Engineer: The target is a bacterial DUF3024 domain-containing protein, and the binder is a nanobody.

Target sequence: MYSIIAALHDSNCFSSVQVIEFIDEESVKLLKIRATLTDKSLLYIMELATYDYQKYSYHWQKENGELIIRWDNKPHWKNISTFPHHRHDGENVLPSVRVSIEDVIKEINMRLEQIK

Starting nanobody: EVQLVESGGGLVQPGGSLRLSCAASGFSLSGLHFIHWVRRAPGKGEELVARILQALGLTYYADSVKGRFTISADISKNTAYLQMNSLRVEDTAVYYCARPGPGILITRRPELLDHWGQGTLVTVSS

Here is the predicted structure of the unmutated complex.
């Protein structure tokens, strides 16, 4: 939970970071963040951990709501070699290992450099 | 009620030092609250100089002050500090401490800071 905050702080690509939900209890840990990038795109972060379950979603979208990339572990794409981990790149669903916030930030920076 | 009160400004010669204080009330610096130092020089906009999140040991400095200024906090006094060393004439400004509005943890945009002190004047002149 706090490592995500530190990574967002240390990165230069975010203009603001908003905490939507923060639950840090023995039985449940939940973090929801809305981060605004310097190009005005948005990164929505959800990480949920209980002793039984771990769920995450990293959803990067344009200011107008159009999806750029989403990484998540929803168990919907059983045919993907990294099941349940996957990513949505526009309309495509692709394999992806479990990602960290650092991996997501690296991809974001790489995509922003390509636009230049 | 959230309040921030600056002190420690004054007149100093180039190369000198000052230490600014920002006393906080209505919230604790041990929480998830970045405290910012912002300066406004005559005829210029606002510059985010430094910020600290004491709870996680996170700090940031603008390139213009890096290596010369140090931000710190004392939780027991609920006070943040800006130690300003090797002062230059271009450091002359009104210095404010400020905190982001509710729900905002990190910002690089001064307009998203919504609790401000009244400011303390720092003048660097021979």
């Amino acid at each position: 939970m706090y490592s995500i905050i530190a990574a967002l702080h240390d990165s230069n690509c975010f203009s603001s970071v908003q905490v939507i939900e923060f639950i840090d209890e023995e039985s449940v840990k939940l973090l929801k963040i809305r981060a605004t990038l310097t190009d005005k795109s948005l990164l929505y972060i959800m990480e949920l951990a209980t002793y039984d379950y771990q769920k995450y979603s990293y959803h990067w979208q344009k200011e107008n709501g159009e999806l750029i990339i989403r990484w998540d572990n929803k168990p919907h794409w059983k045919n993907i070699s990294t099941f349940p981990h996957h990513r949505h790149d526009g309309e495509n669903v692709l394999p992806s290992v479990r990602v960290s916030i650092e991996d997501v930030i690296k991809e974001i920076n790489m995509r922003l450099e390509q636009i230049k | 009620e959230v309040q921030l009160v600056e002190s420690g400004g004054g007149l100093v010669q180039p190369g000198g030092s000052l230490r600014l204080s920002c006393a906080a009330s209505g919230f604790s610096l041990s929480g998830l609250h970045f405290i910012h130092w912002v300066r406004r020089a005559p005829g210029k906009g606002e510059e985010l100089v430094a910020r600290i999140l004491q709870a996680l040991g996170l700090t940031y400095y603008a390139d213009s002050v890096k290596g010369r200024f140090t931000i710190s906090a004392d939780i027991s006094k609920n006070t943040a500090y800006l130690q300003m060393n090797s002062l230059r004439v271009e450091d002359t400004a009104v210095y404010y401490c400020a905190r982001p509005g509710p729900g905002i943890l990190i910002t690089r945009r001064p307009e998203l800071l919504d609790h401000w002190g009244q400011g303390t004047l720092v003048t660097v002149s021979s």

Where do they meet?

Analyst: Along a target helix carrying Y2, I5, A6, L8 and H9, and a strand running from S15 to V19. The nanobody's CDR1 and CDR2 loops face the helix, while CDR3 pairs with the strand through backbone hydrogen bonds. All structures and binding outcomes here are computed, not measured. Numbering is sequential along each chain, with no antibody scheme.

Engineer: Binder L56 rests against target Y2 and I5, while binder L105 contacts I5 and V19 and pairs with the V17 backbone. Would L56G/L105Y strengthen the grip?

Analyst: No, the predicted grip weakens. The mutant has no reliable bound structure. Glycine may remove useful packing, or tyrosine may fit poorly, but the effects can't be separated.

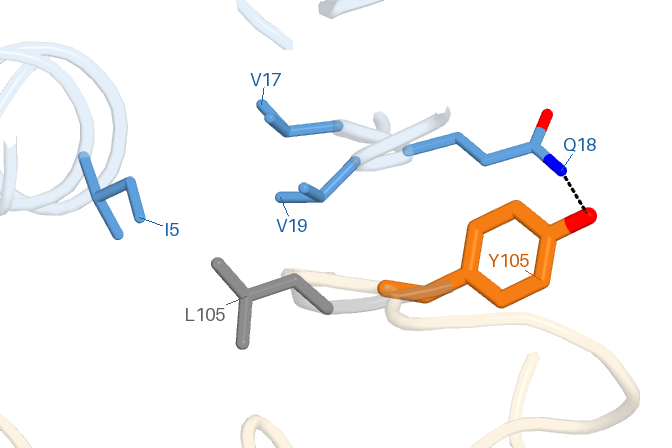
Binder change L105Y beside target I5, V17, Q18 and V19, with the old side chain gray, the new one orange and target residues blue. These views use one predicted model apiece and draw its polar contacts as dashes; the text counts only contacts that most of the models share.

Engineer: Binder G103 shares a backbone hydrogen bond with target V19. Would G103W help or hurt?

Analyst: Hurt, according to the prediction. No clear binding arrangement emerges. Glycine's small size and backbone freedom may let the loop approach the strand in a way tryptophan cannot.

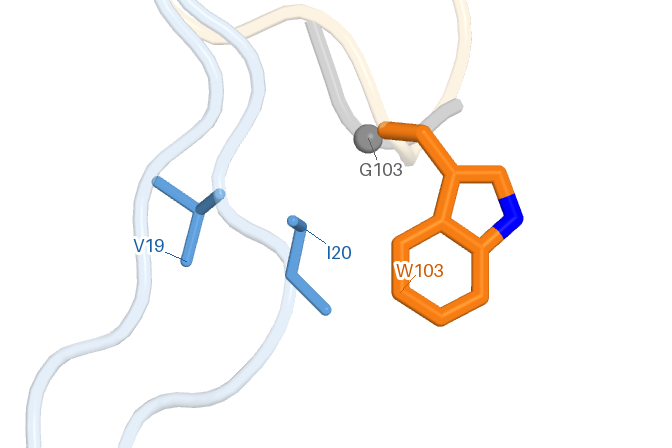
Binder change G103W near target V19 and I20.

Engineer: Binder R109 lies against target S15. With R109H, would binding suffer?

Analyst: No, it is expected to hold steady. Histidine also meets S15, suggesting this contact doesn't need arginine's length or charge. The parent sequence, meaning the best design so far, stays as it is.

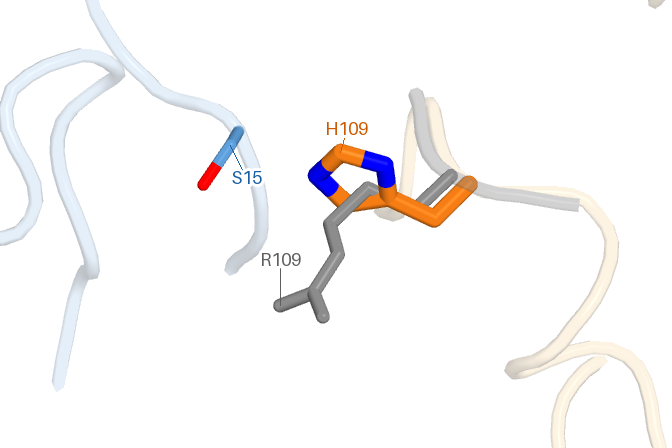
Binder change R109H beside target S15.

Engineer: Binder F34, in CDR1, sits against target H9. Is the nanobody a worse binder after F34S?

Analyst: Yes, it is predicted to bind worse. Its placement is uncertain, but serine is probably too small to replace an aromatic ring against the histidine.

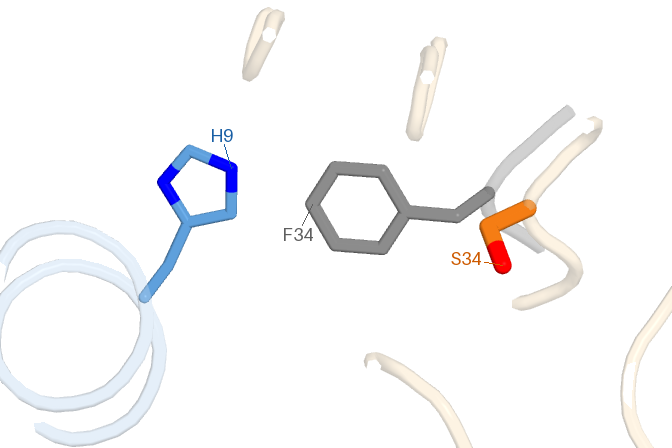
Binder change F34S beside target H9.

Engineer: Binder L58 contacts target A6 and H9. Binder I106 nestles against L8, H9 and V17 and bonds to the V17 backbone. What does L58H/I106N do to predicted affinity?

Analyst: It falls sharply, and there is no trustworthy model of the complex. Two hydrophobic side chains become polar, which plausibly spoils packing along the helix, though neither change can be blamed alone.

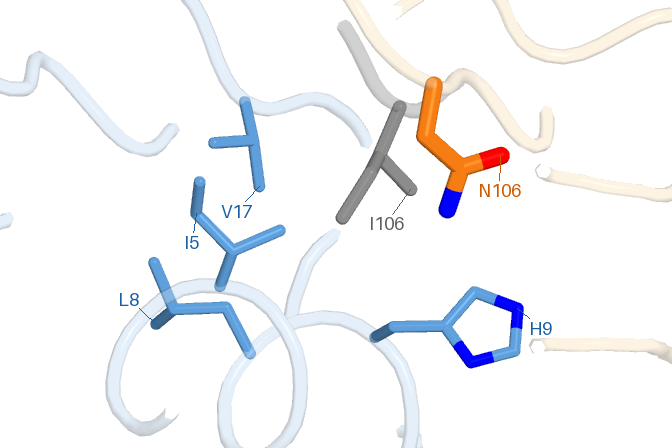
Binder change I106N, laid onto the earlier design's pose, with target I5, L8, H9 and V17.

Engineer: Binder T59, in CDR2, only grazes target H9. Would T59L tighten the grip?

Analyst: No, predicted binding stays roughly where it was, and the change isn't kept. Leucine also just brushes H9, so its extra hydrophobic surface probably finds little to cover.

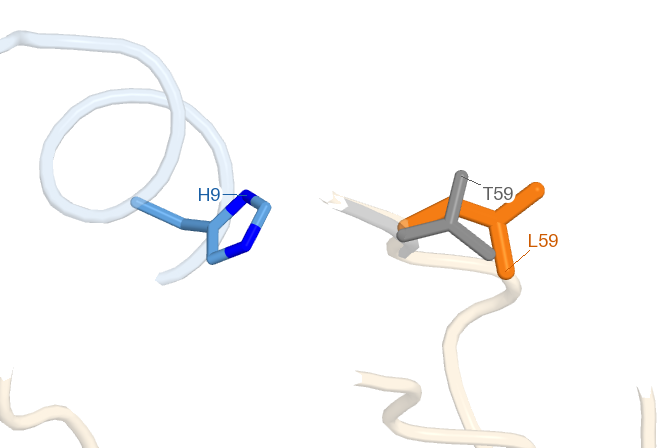
Binder change T59L near target H9.

Engineer: Back to binder I106, against target L8, H9 and V17. Would I106F help or hurt?

Analyst: Help, in the prediction, so I106F enters the parent sequence. Phenylalanine keeps those neighbours and the backbone bond to V17, and binder R108 gains packing against target S15. The larger ring likely fills the space between helix and strand more fully.

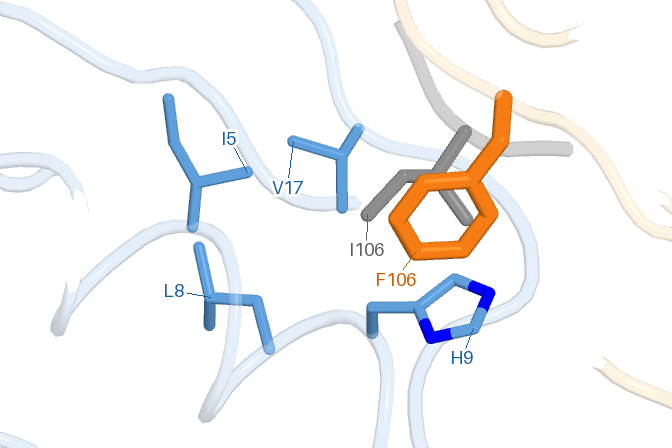
Binder change I106F among target I5, L8, H9 and V17.

Engineer: Binder L58 leans on target A6 and H9. If it became isoleucine, L58I, would binding suffer?

Analyst: Yes, modelled binding suffers. Isoleucine reaches the same residues, so the contacts don't explain the loss. Its different shape may simply fit the helix less well.

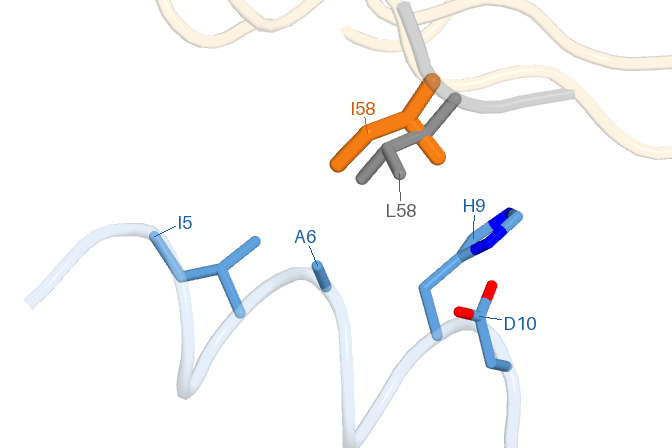
Binder change L58I with target I5, A6, H9 and D10.

Engineer: Binder I104 makes only glancing contact with target V17 and Q18. Is I104A a worse binder than the parent sequence?

Analyst: Yes, it is computed to bind worse, with no dependable placement. Such light contacts hardly account for that. Isoleucine might help hold CDR3 in shape.

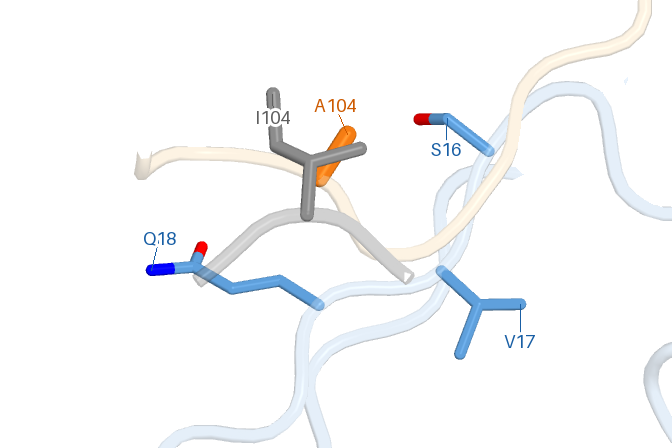
Binder change I104A near target S16, V17 and Q18.

Engineer: Binder R108 now touches target N12 and S15, hydrogen-bonds to the F14 backbone and pairs backbones with S15. How does predicted affinity respond to R108Y?

Analyst: It falls. Tyrosine lies against F14 and S15 and keeps the backbone pairing, but loses the N12 contact and the bond to F14. A bulky, rigid ring may suit this polar end of the strand poorly.

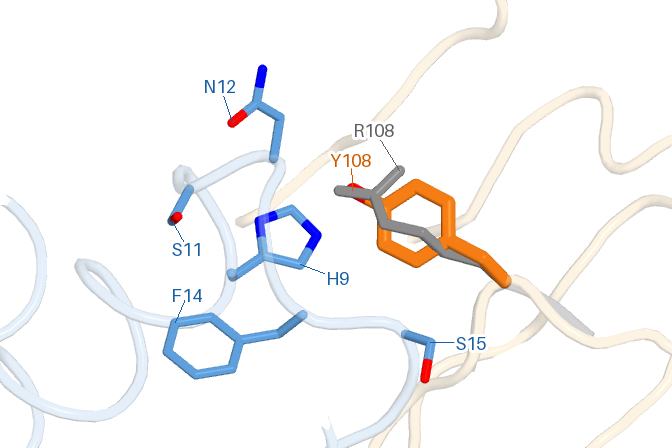
Binder change R108Y with target H9, S11, N12, F14 and S15.

Engineer: Would L58G, removing the binder side chain that meets target A6 and H9, strengthen the grip?

Analyst: No, the predicted grip is far weaker, and the binding geometry is unresolved. Glycine presumably leaves that patch of helix uncovered and may also loosen CDR2.

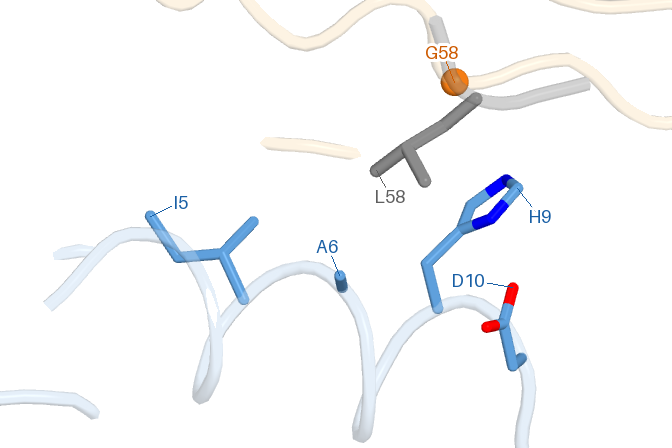
Binder change L58G with target I5, A6, H9 and D10.

Engineer: Take binder F34 again, with its ring against target H9. Would F34E help or hurt?

Analyst: It is predicted to hurt. Glutamate can in principle pair with histidine, but no convincing complex appears. Since serine also loses ground, the position seems to favor a large nonpolar surface.

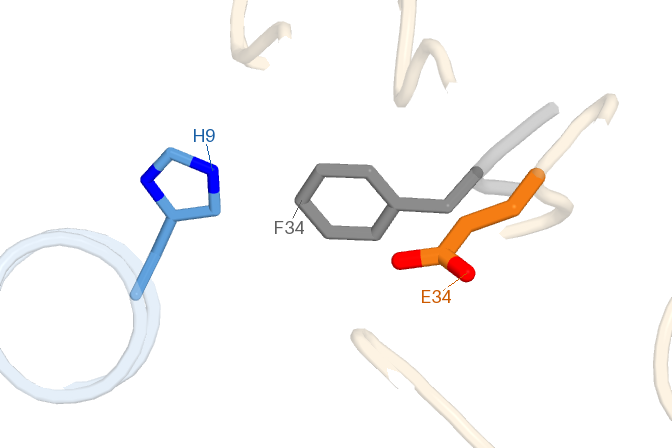
Binder change F34E beside target H9.

Engineer: R108D reverses the charge of the binder residue touching target N12, F14 and S15. Would binding suffer?

Analyst: No, predicted binding actually improves, and R108D joins I106F in the parent sequence. Aspartate keeps the contact and backbone bond with S15, while binder R51 gains packing against target H9. The bond to F14 disappears here too, so its loss alone is unlikely to explain the tyrosine result. A shorter or negatively charged side chain may suit this spot, though the contacts don't settle why.

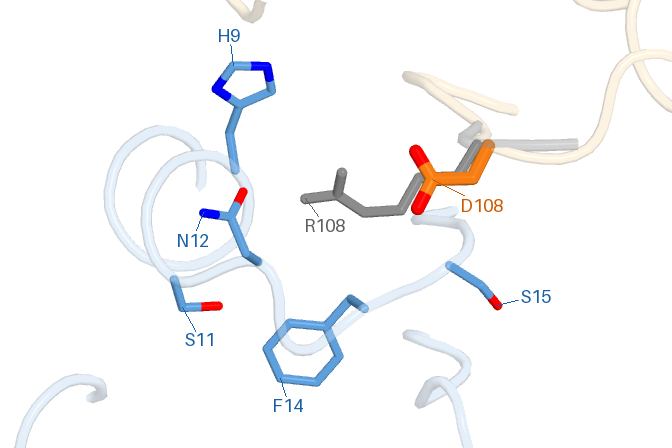
Binder change R108D with target H9, S11, N12, F14 and S15.

Engineer: Binder L105 now contacts target I5, V17 and V19, with a backbone bond to V17. Is L105D a worse binder than the parent sequence?

Analyst: Yes, it is expected to bind worse. Aspartate instead meets Q18 and hydrogen-bonds to the V19 backbone. Binder G103 loses its own bond to V19, and binder I104 settles against target I5 and F22. The loop seems to rearrange to keep a charge off the hydrophobic patch, without recovering what it loses.

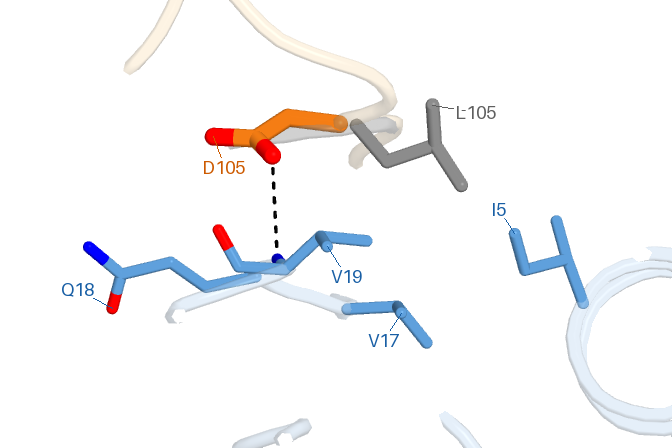
Binder change L105D with target I5, V17, Q18 and V19.

Engineer: Binder T59 still sits at the fringe of target H9. Describe the effect of T59R on predicted affinity.

Analyst: It rises, and T59R is carried forward. Arginine also only skims H9, so direct contacts offer no explanation. Since leucine makes no real difference on the earlier parent sequence, a longer-range effect of the charge is one possibility.

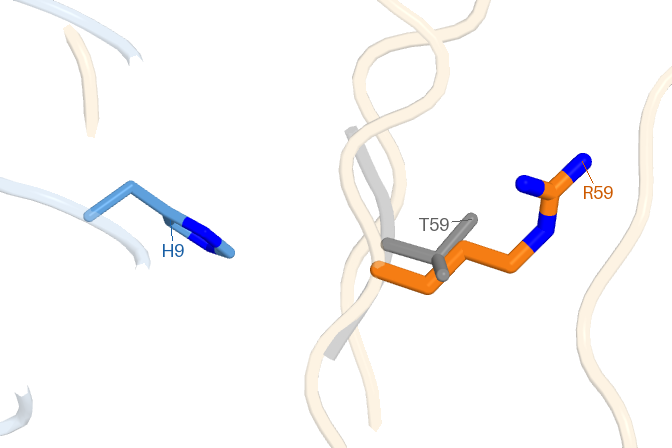
Binder change T59R near target H9.

Engineer: Binder L58 covers target A6 and H9, and binder R109 now has no consistent target contact. Would L58T/R109H strengthen the grip?

Analyst: Yes, modelled binding strengthens, and both changes enter the parent sequence. T58 stays against H9 and hydrogen-bonds to both H9 and D10. H109 lightly brushes target S15, and binder Y60 gains contact with target N12. Threonine branches like isoleucine but offers a hydroxyl, which may explain their different results. That is tentative: R109H alone is neutral on an earlier parent sequence, but no mutant isolates L58T.

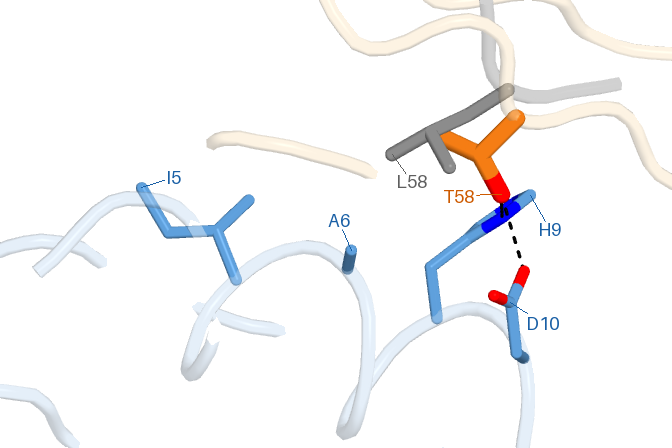
Binder change L58T with target I5, A6, H9 and D10.

Engineer: Binder L32, in CDR1, rests against target Y2 and F22. Would L32K help or hurt?

Analyst: Hurt, and badly, by the prediction. Lysine loses F22 and keeps only a faint touch on Y2. These aromatic rings probably need a compact hydrophobic partner, which a flexible, charged side chain replaces poorly.

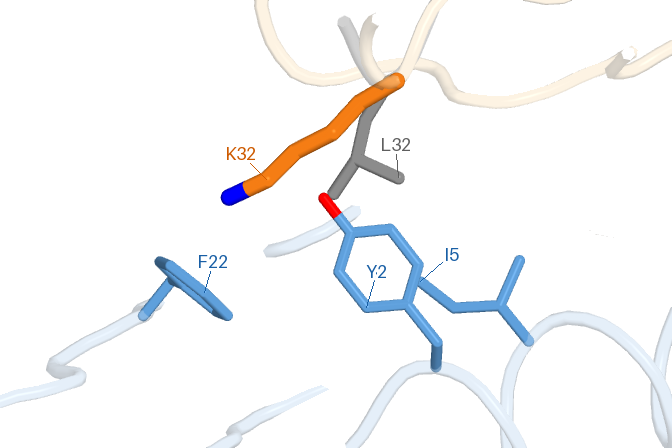
Binder change L32K with target Y2, I5 and F22.

Engineer: Binder G103 pairs with the backbone of target V19, and binder T107 lies against S16. With G103W/T107N, would binding suffer?

Analyst: Yes, predicted binding suffers greatly, and the mutant can't be placed with confidence. G103W is unfavorable alone on the starting sequence, so it likely contributes by disturbing the strand pairing. The share due to T107N is unknown.

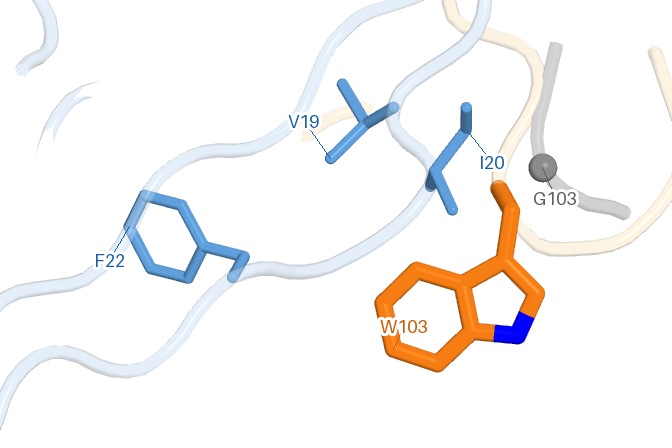
Binder change G103W near target V19, I20 and F22.

Engineer: Which design comes out best overall?

Analyst: The one carrying L58T/T59R/I106F/R108D/R109H. It is predicted to bind far better than the starting nanobody, and its interface is modelled with confidence.

Final sequence: EVQLVESGGGLVQPGGSLRLSCAASGFSLSGLHFIHWVRRAPGKGEELVARILQALGTRYYADSVKGRFTISADISKNTAYLQMNSLRVEDTAVYYCARPGPGILFTDHPELLDHWGQGTLVTVSS

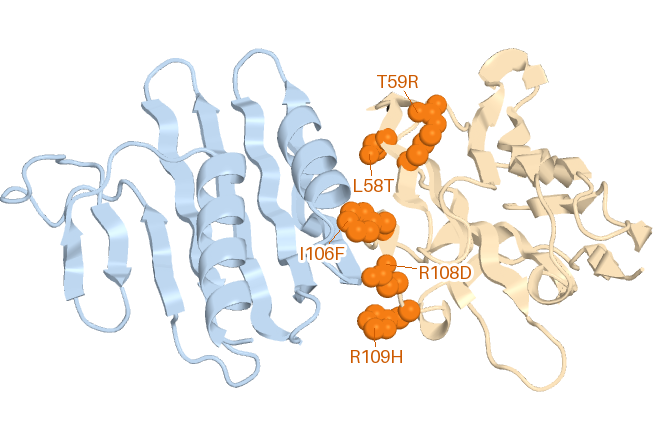
The whole final complex, with the target pale blue, the binder pale orange and side chains that differ from the start as orange spheres.

Engineer: What does this target want from a binder?

Analyst: Along the strand, the predictions favor a CDR3 that pairs backbone to backbone: binder G103 with target V19, L105 and F106 with V17, and D108 with S15. They prefer glycine to tryptophan at 103, a hydrophobic side chain at 105, phenylalanine to isoleucine at 106, and aspartate to arginine or tyrosine at 108. Binder I104 seems worth keeping despite its light contact.

Around the helix, they favor hydrophobic cover, with binder L32 against target Y2 and F22, and binder F34 against H9. Binder L56 covers Y2 and I5, though its contribution isn't isolated. Polar partners complete the best model: binder R51 bonds to target H9, and binder T58, introduced together with H109, bonds to H9 and D10. Arginine is favored at binder position 59 for reasons that remain unclear.

The predictions argue against putting charge into the hydrophobic contacts at binder positions 32, 34 and 105, stripping side chains down at 34, 58 or 104, and adding bulk at 103, where the backbones meet.